Mutating a nanobody against a LuxR-type protein from Slackia equolifaciens

The surface covered by this nanobody is largely helical, with adjoining loops, and mixes small nonpolar residues with charged ones, many of them glutamates. It belongs to an HTH luxR-type domain-containing protein from Slackia equolifaciens, of which the sequence shown may be just one domain. The structures and the reported effects on binding all come from computation, and none has been measured.

Target: MPPNDNQQTRSEMDKTASPKDYVDVIGARSEILAEECGLSPREAEIVALIARGRTLKSISEELYISMNTVKTHVSHVYQKCDVHTREELIGLVENTKGV

Starting nanobody: QVQLVESGGGSVQAGGSLRLSCAASGQTSGLILAGWFRQAPGKEREGVAALYAISGITYYADSVKGRFTVSLDNAKNTVYLQMNSLKPEDTALYYCAAIYLTRSGGGVPSLKDYWGQGTQVTVSA

Computed backbone of the complex, before any changes:
Amino acid sequence: MPPNDNQQTRSEMDKTASPKDYVDVIGARSEILAEECGLSPREAEIVALIARGRTLKSISEELYISMNTVKTHVSHVYQKCDVHTREELIGLVENTKGV
Amino acid sequence: QVQLVESGGGSVQAGGSLRLSCAASGQTSGLILAGWFRQAPGKEREGVAALYAISGITYYADSVKGRFTVSLDNAKNTVYLQMNSLKPEDTALYYCAAIYLTRSGGGVPSLKDYWGQGTQVTVSA
């Protein structure tokens, strides 16, 4: 006879804060991709913003760097991740497993 | 397997500062996110600060913004919480927690959570 266990429901345990509360799917996939591709911290930050739909202009404004600097980071990201377009990069993020 | 050990807690007067450390040991490659959590007596555990390991993107509870800073030293596998302008309301047991990417057989990645045992911070008026 299986026990009627349960009564620590998942929702009650989930009311206590945990690191998962800071992990959304896009953020986690972006970090995993950054680890897999060997991205620098700045490159990883830019990938996460691109995956959330930010334009390069808004990224340059938020990070206080020039558009040319953003484009250089994006070029390095493309090289390290072996992609050629924004859509391919976003596709890699969306297809990253473990989340 | 990762072990997290907090240190740096103690007693301090309001307005003071403390720096908490969370040292990771074991299989420490693959850190995705680390964070600090706190639980005061009679209250639920709440998030204080968190940091993505590679990008450096941070999150802070509203109650600590501008006063607390989370940081990571990769060479030491250690996450820090710098706590300035401490208030009696910051009194709590502080925990470090982290999410690591691991790979099972066949290379399938998965995320695993680890917690420290906590360090006490007491702020007197």

Residues are numbered sequentially along each chain, without an antibody numbering scheme. In the starting model, the nanobody's framework lies over target residues Thr16 to Tyr22, CDR1 and CDR2 meet the region around target Glu31, and CDR3 reaches target Glu36 and the C-terminal tail. Each mutant is made from the running best, initially this starting nanobody, and compared with it.

1. The CDR3 mutation p.Pro109Arg gives a better predicted binder. Proline rests against target Lys97 and Gly98. Arginine touches target Ile32, Thr96 and Lys97, forms a salt bridge with Glu36 and hydrogen-bonds to the Lys97 backbone. The gain plausibly comes from a long, positive side chain that reaches both the acidic helix and the tail. This mutant becomes the running best.

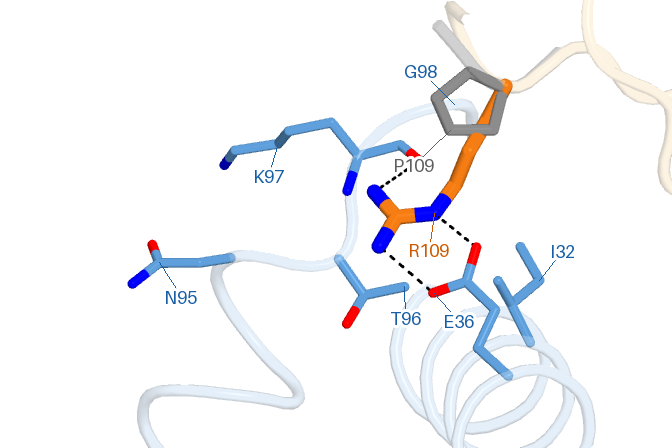
The p.Pro109Arg site with target Ile32, Glu36, Thr96 and Lys97; in the close-ups the old side chain is gray, the new one orange and the target's residues blue. Throughout, dashed lines are the polar contacts of just the one model drawn; a bond that most other predictions lack is treated as absent in the text.

2. With p.Ser55Thr, in CDR2, predicted affinity is lower. Both residues hydrogen-bond to target Glu31 through backbone and side chain, and both touch Ala44, but threonine loses Glu45. Nearby, nanobody Tyr52 loses target Gly27 and nanobody Ile54 loses target Ala44. The added methyl group may disturb a closely fitted loop, and serine stays.

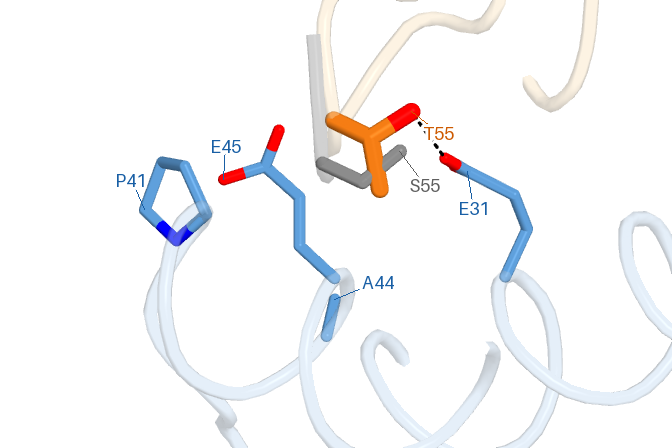
The p.Ser55Thr site with target Glu31, Pro41, Ala44 and Glu45.

3. The CDR1 mutant p.Ile32Tyr ranks far worse and is dropped. Nanobody Ile32 lies against Glu31 and Ile32 of the target, whereas the tyrosine mutant cannot be placed reliably. The ring may be too bulky for this spot, although there are no trustworthy new contacts to confirm it.

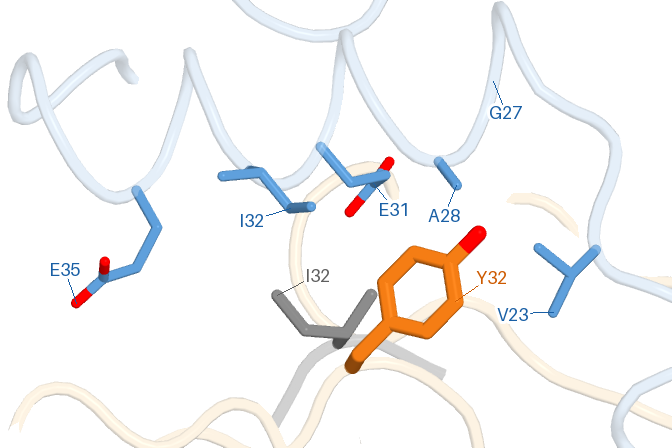
The p.Ile32Tyr site with target Ala28, Glu31, Ile32 and Glu35.

4. At the base of CDR3, p.Ala97Pro leaves the score about level. Proline touches target Pro19 just as alanine does, while a few peripheral contacts come and go. Either compact, nonpolar residue appears to serve, and alanine is retained.

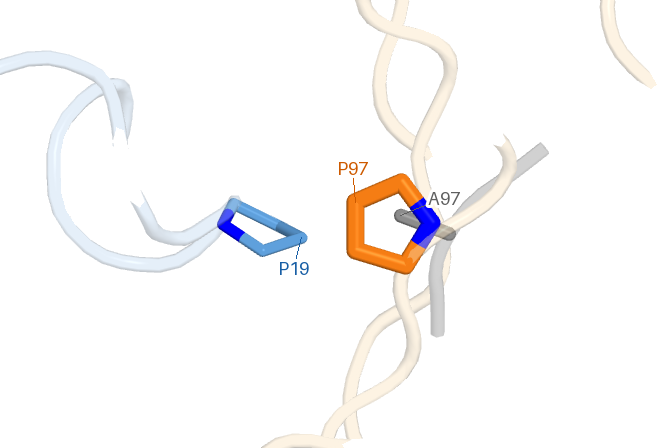
The p.Ala97Pro site with target Pro19.

5. The CDR2 mutation p.Tyr52His yields a far poorer predicted binder. Tyrosine lies against target Gly27 and Glu31 and hydrogen-bonds to the backbone of Ala28. With histidine, the model finds no dependable binding arrangement. A smaller, more polar ring probably covers this part of the helix poorly, and the mutation is discarded.

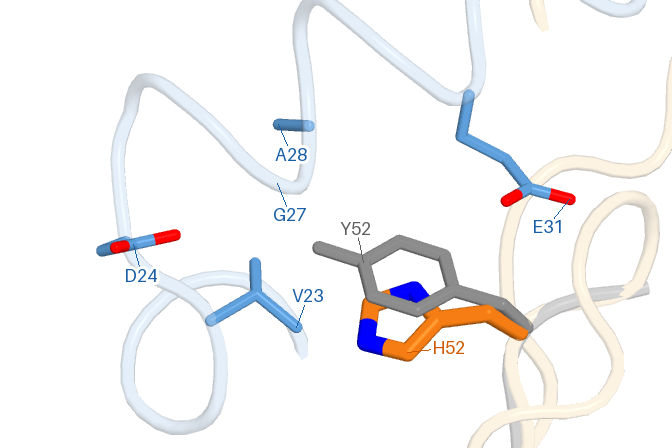
The p.Tyr52His mutant laid onto the earlier design's pose, with target Gly27, Ala28 and Glu31.

6. Predicted affinity is essentially unchanged by p.Asp113Ile in CDR3. Aspartate forms a salt bridge with target Lys20; isoleucine replaces it with nonpolar contact to Pro19 and Lys20. Either the new contact compensates or the salt bridge is worth little. The running best keeps aspartate.

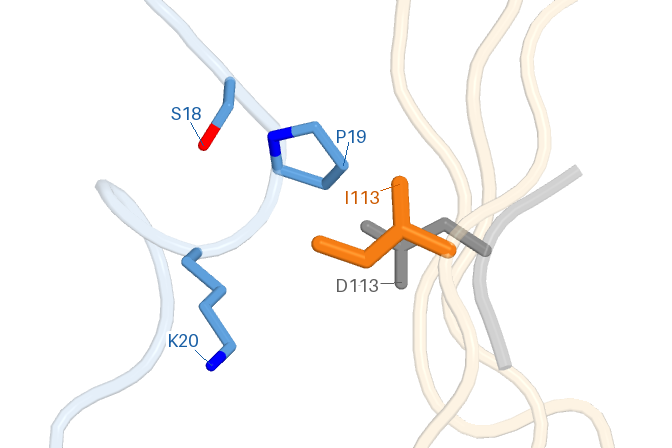
The p.Asp113Ile site with target Ser18, Pro19 and Lys20.

7. The CDR2 mutant p.Tyr59Gly ranks about the same. Tyrosine only grazes target Tyr22 and Arg52, and glycine makes no lasting contact. Elsewhere, some framework contacts are lost as CDR1 and CDR3 gain others. The ring seems to contribute little, but its removal brings no benefit and is not adopted.

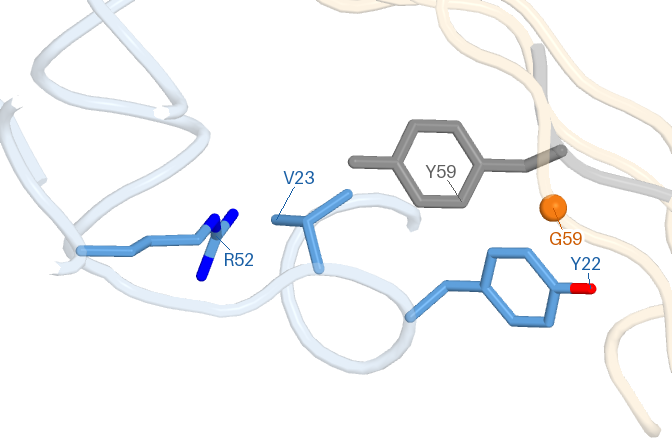
The p.Tyr59Gly site with target Tyr22, Val23 and Arg52.

8. The CDR2 mutant p.Tyr52Phe is superior by the score. Removing the hydroxyl sacrifices the hydrogen bond to the target Ala28 backbone, but the ring now lies against Val23 and Ala28 as well as Gly27 and Glu31. Nanobody Ile32 and Leu101 also gain target Glu35, while framework Arg45 and Trp115 give up some contacts. Glycine and alanine leave a flat face on a helix, and covering it with a nonpolar ring appears to be worth more than the hydrogen bond. Phe52 joins Arg109 in the running best.

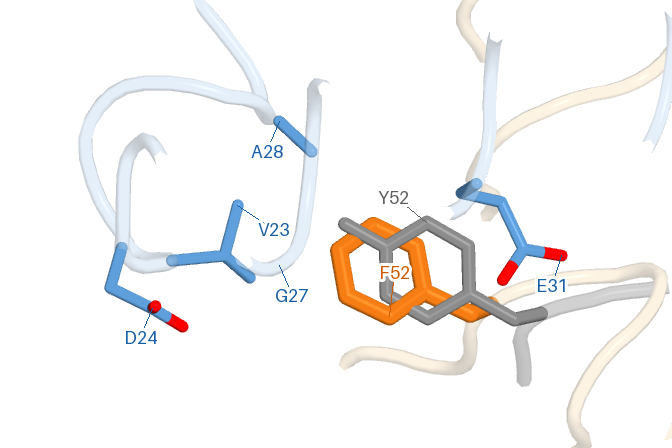
The p.Tyr52Phe site with target Val23, Gly27, Ala28 and Glu31.

9. In CDR3, p.Arg109Tyr makes a poorer predicted binder. Tyrosine touches target Glu36 but cannot form arginine's salt bridge with it, and the links to target Ile32, Thr96 and the Lys97 backbone disappear. Nanobody Arg103 also loses its salt bridge to Glu36. As arginine outranks both proline and tyrosine, charge and reach probably matter more than bulk. Arg109 is kept.

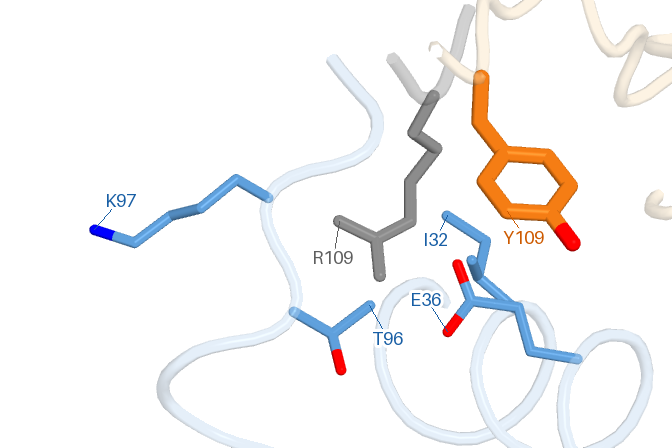
The p.Arg109Tyr site with target Ile32, Glu36, Thr96 and Lys97.

10. Predicted affinity is much lower with p.Arg103Gly, also in CDR3. The arginine's salt bridge to target Glu36 is gone, glycine offers no steady contact in return, and nanobody Leu101 loses target Glu35. Lost charge pairing is a likely cause, though glycine may also loosen the loop. The mutant is set aside.

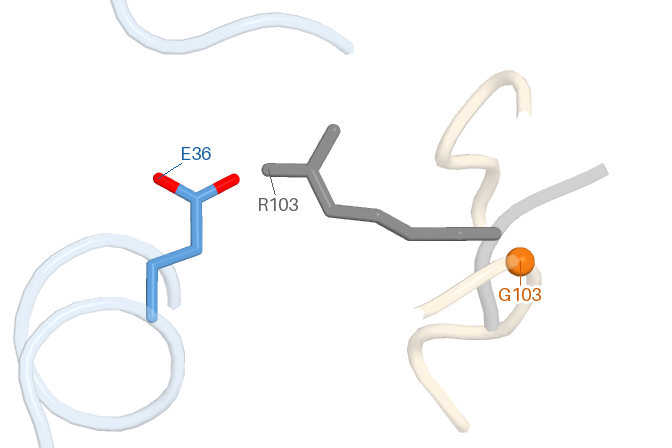
The p.Arg103Gly site with target Glu36.

11. The CDR3 mutant p.Asp113Arg is inferior by the score. Aspartate, which in the running best hydrogen-bonds to target Ser18, gives way to an arginine that forms a salt bridge with Asp21. The nanobody shifts on the target, however: its Leu33 loses target Pro19 and Val23, and its Phe37 loses Pro19. Since isoleucine was tolerated here, the cost probably lies in this displacement more than in the removal of the acid. Asp113 remains.

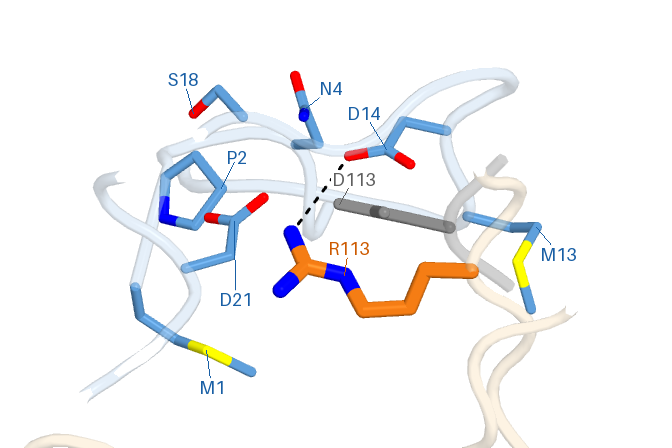
The p.Asp113Arg site with target Ser18 and Asp21.

12. With p.Ile99Leu in CDR3, the ranking hardly moves. Isoleucine touches target Pro19 and Lys20, leucine only Lys20, and nanobody Leu101 loses target Glu35. These contacts seem to matter little, and the mutation is not carried forward.

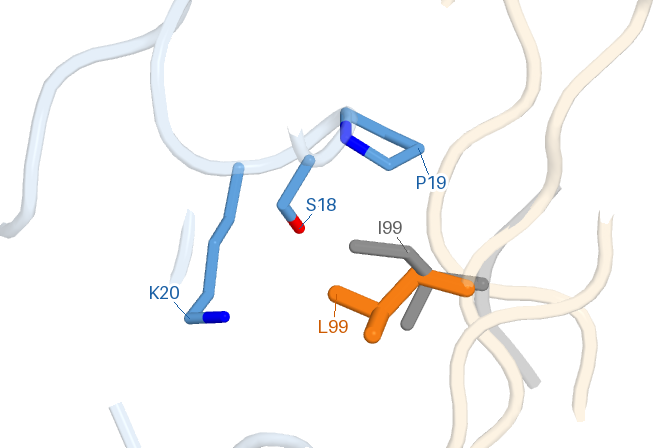
The p.Ile99Leu site with target Ser18, Pro19 and Lys20.

13. The CDR2 mutation p.Phe52Val is greatly inferior by the score. Phenylalanine spans target Val23, Gly27, Ala28 and Glu31, while the valine mutant has no reliable position on the target. Valine is nonpolar but short and branched, which suggests that the site needs the breadth of a ring too. Phenylalanine stays.

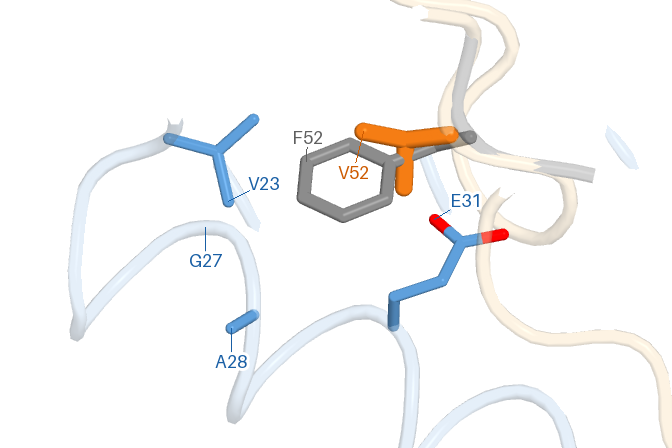
The p.Phe52Val mutant laid onto the earlier design's pose, with target Val23, Gly27, Ala28 and Glu31.

14. Predicted affinity is higher with p.Ile57Glu in CDR2. Isoleucine merely brushes target Ala48, whereas glutamate forms a salt bridge with target Arg52. An underused nonpolar residue thus becomes a partner for a nearby charge, with no other contact lost, which probably explains the gain. The running best now carries Phe52, Glu57 and Arg109.

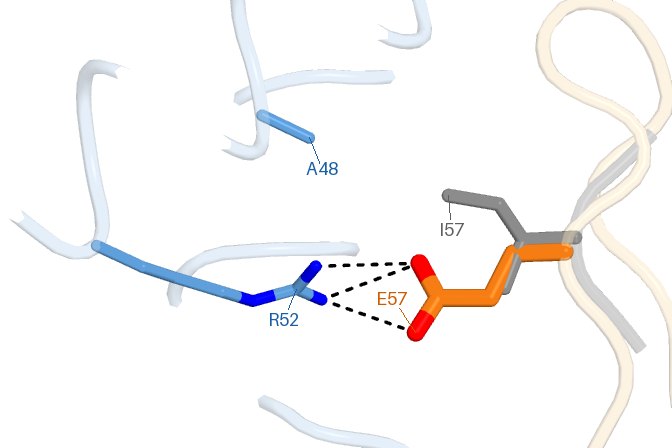
The p.Ile57Glu site with target Ala48 and Arg52.

15. The CDR2 mutant p.Phe52Arg ranks much worse and is rejected. The ring's contacts with target Val23, Gly27, Ala28 and Glu31 have no clear replacement, because the complex can no longer be modelled with confidence. Although Glu31 is close, a flexible, charged chain seems to be a poor substitute for an aromatic cover, in keeping with the histidine and valine results.

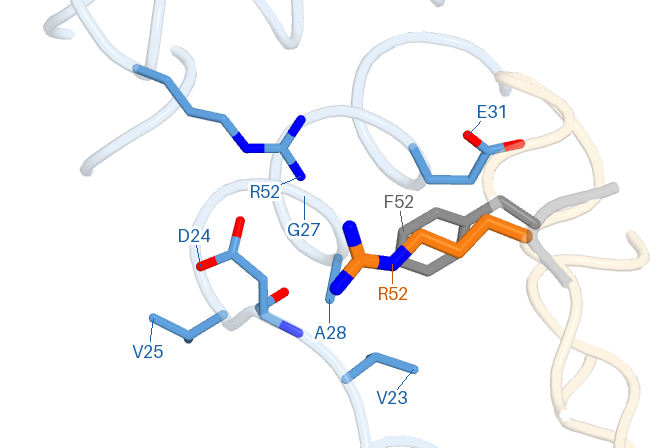
The p.Phe52Arg mutant laid onto the earlier design's pose, with target Val23, Gly27, Ala28 and Glu31.

16. A much poorer predicted binder results from p.Ser55Asp in CDR2. Serine hydrogen-bonds to target Glu31 and sits against Ala44 and Glu45; with aspartate, the binding arrangement becomes uncertain. Aspartate is larger, lacks the donor hydroxyl and would bring negative charge between glutamates, so repulsion is a reasonable inference. Serine is retained.

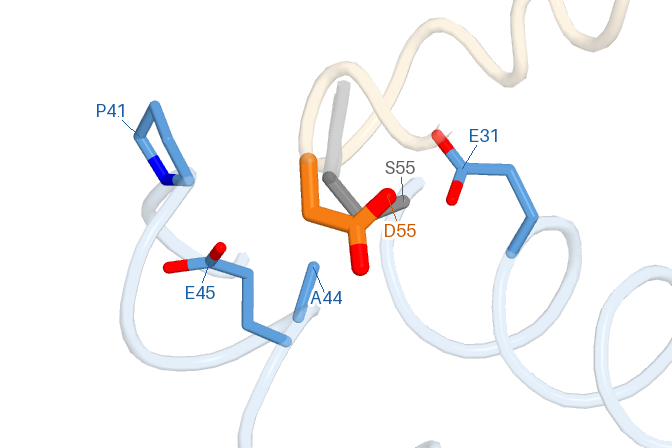
The p.Ser55Asp mutant laid onto the earlier design's pose, with target Glu31, Ala44 and Glu45.

17. The CDR2 mutation p.Tyr59Phe makes no real difference to predicted affinity. In the running best, tyrosine touches target Val23 and hydrogen-bonds to target Arg52. Phenylalanine keeps only the Val23 contact, so the hydrogen bond appears dispensable, in line with the earlier tolerance of glycine. The running best is unchanged.

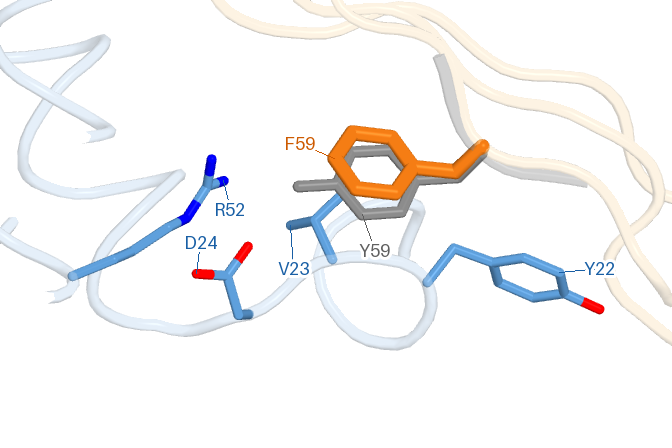
The p.Tyr59Phe site with target Val23 and Arg52.

18. The CDR2 mutation p.Ser55Thr, now made alongside Phe52 and Glu57, ranks worse. This time threonine preserves all of serine's contacts with target Glu31, Ala44 and Glu45, yet nanobody Ile54 again loses target Ala44. That recurring loss suggests that the methyl group unsettles the neighboring residue. Serine stays.

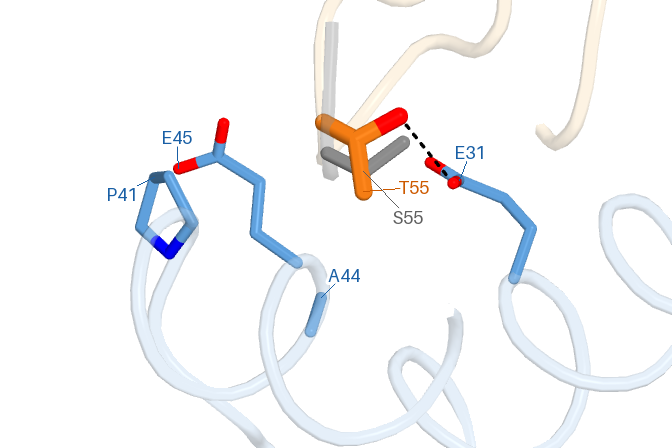
The p.Ser55Thr site with target Glu31, Pro41, Ala44 and Glu45.

The best design overall combines p.Tyr52Phe, p.Ile57Glu and p.Pro109Arg. It is a far better predicted binder than the starting nanobody, and its interface is modelled with confidence.

Final nanobody: QVQLVESGGGSVQAGGSLRLSCAASGQTSGLILAGWFRQAPGKEREGVAALFAISGETYYADSVKGRFTVSLDNAKNTVYLQMNSLKPEDTALYYCAAIYLTRSGGGVRSLKDYWGQGTQVTVSA

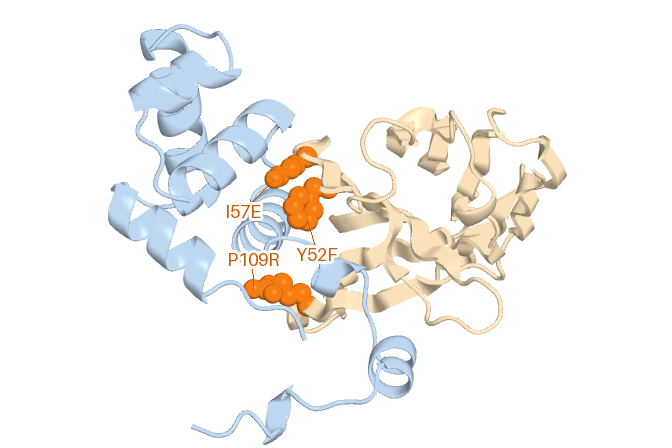
The whole final complex, with the target pale blue, the nanobody pale orange and the side chains that differ from the start as orange spheres.

The predictions favor a binder that fits closely around target Glu31. Nanobody position 52 does best with phenylalanine covering target Val23, Gly27 and Ala28; tyrosine is second, and histidine, valine and arginine are to be avoided. Nanobody residues 53 to 55 hydrogen-bond to Glu31 through their backbone, and position 55 favors the small hydroxyl side chain of serine over threonine and especially aspartate. At nanobody position 32, aliphatic isoleucine is strongly preferred to tyrosine.

Around this center, the predictions favor complementary charges: nanobody Glu57 facing target Arg52, and nanobody Arg109 facing target Glu36. Nanobody Arg103 is also worth keeping, given the large predicted cost of glycine, although it is not among the contacts of the final model. Nanobody positions 59, 97, 99 and 113 tolerate some substitutions, but arginine at 113 is disfavored, apparently because its new salt bridge comes at the expense of the nonpolar contacts around target Pro19.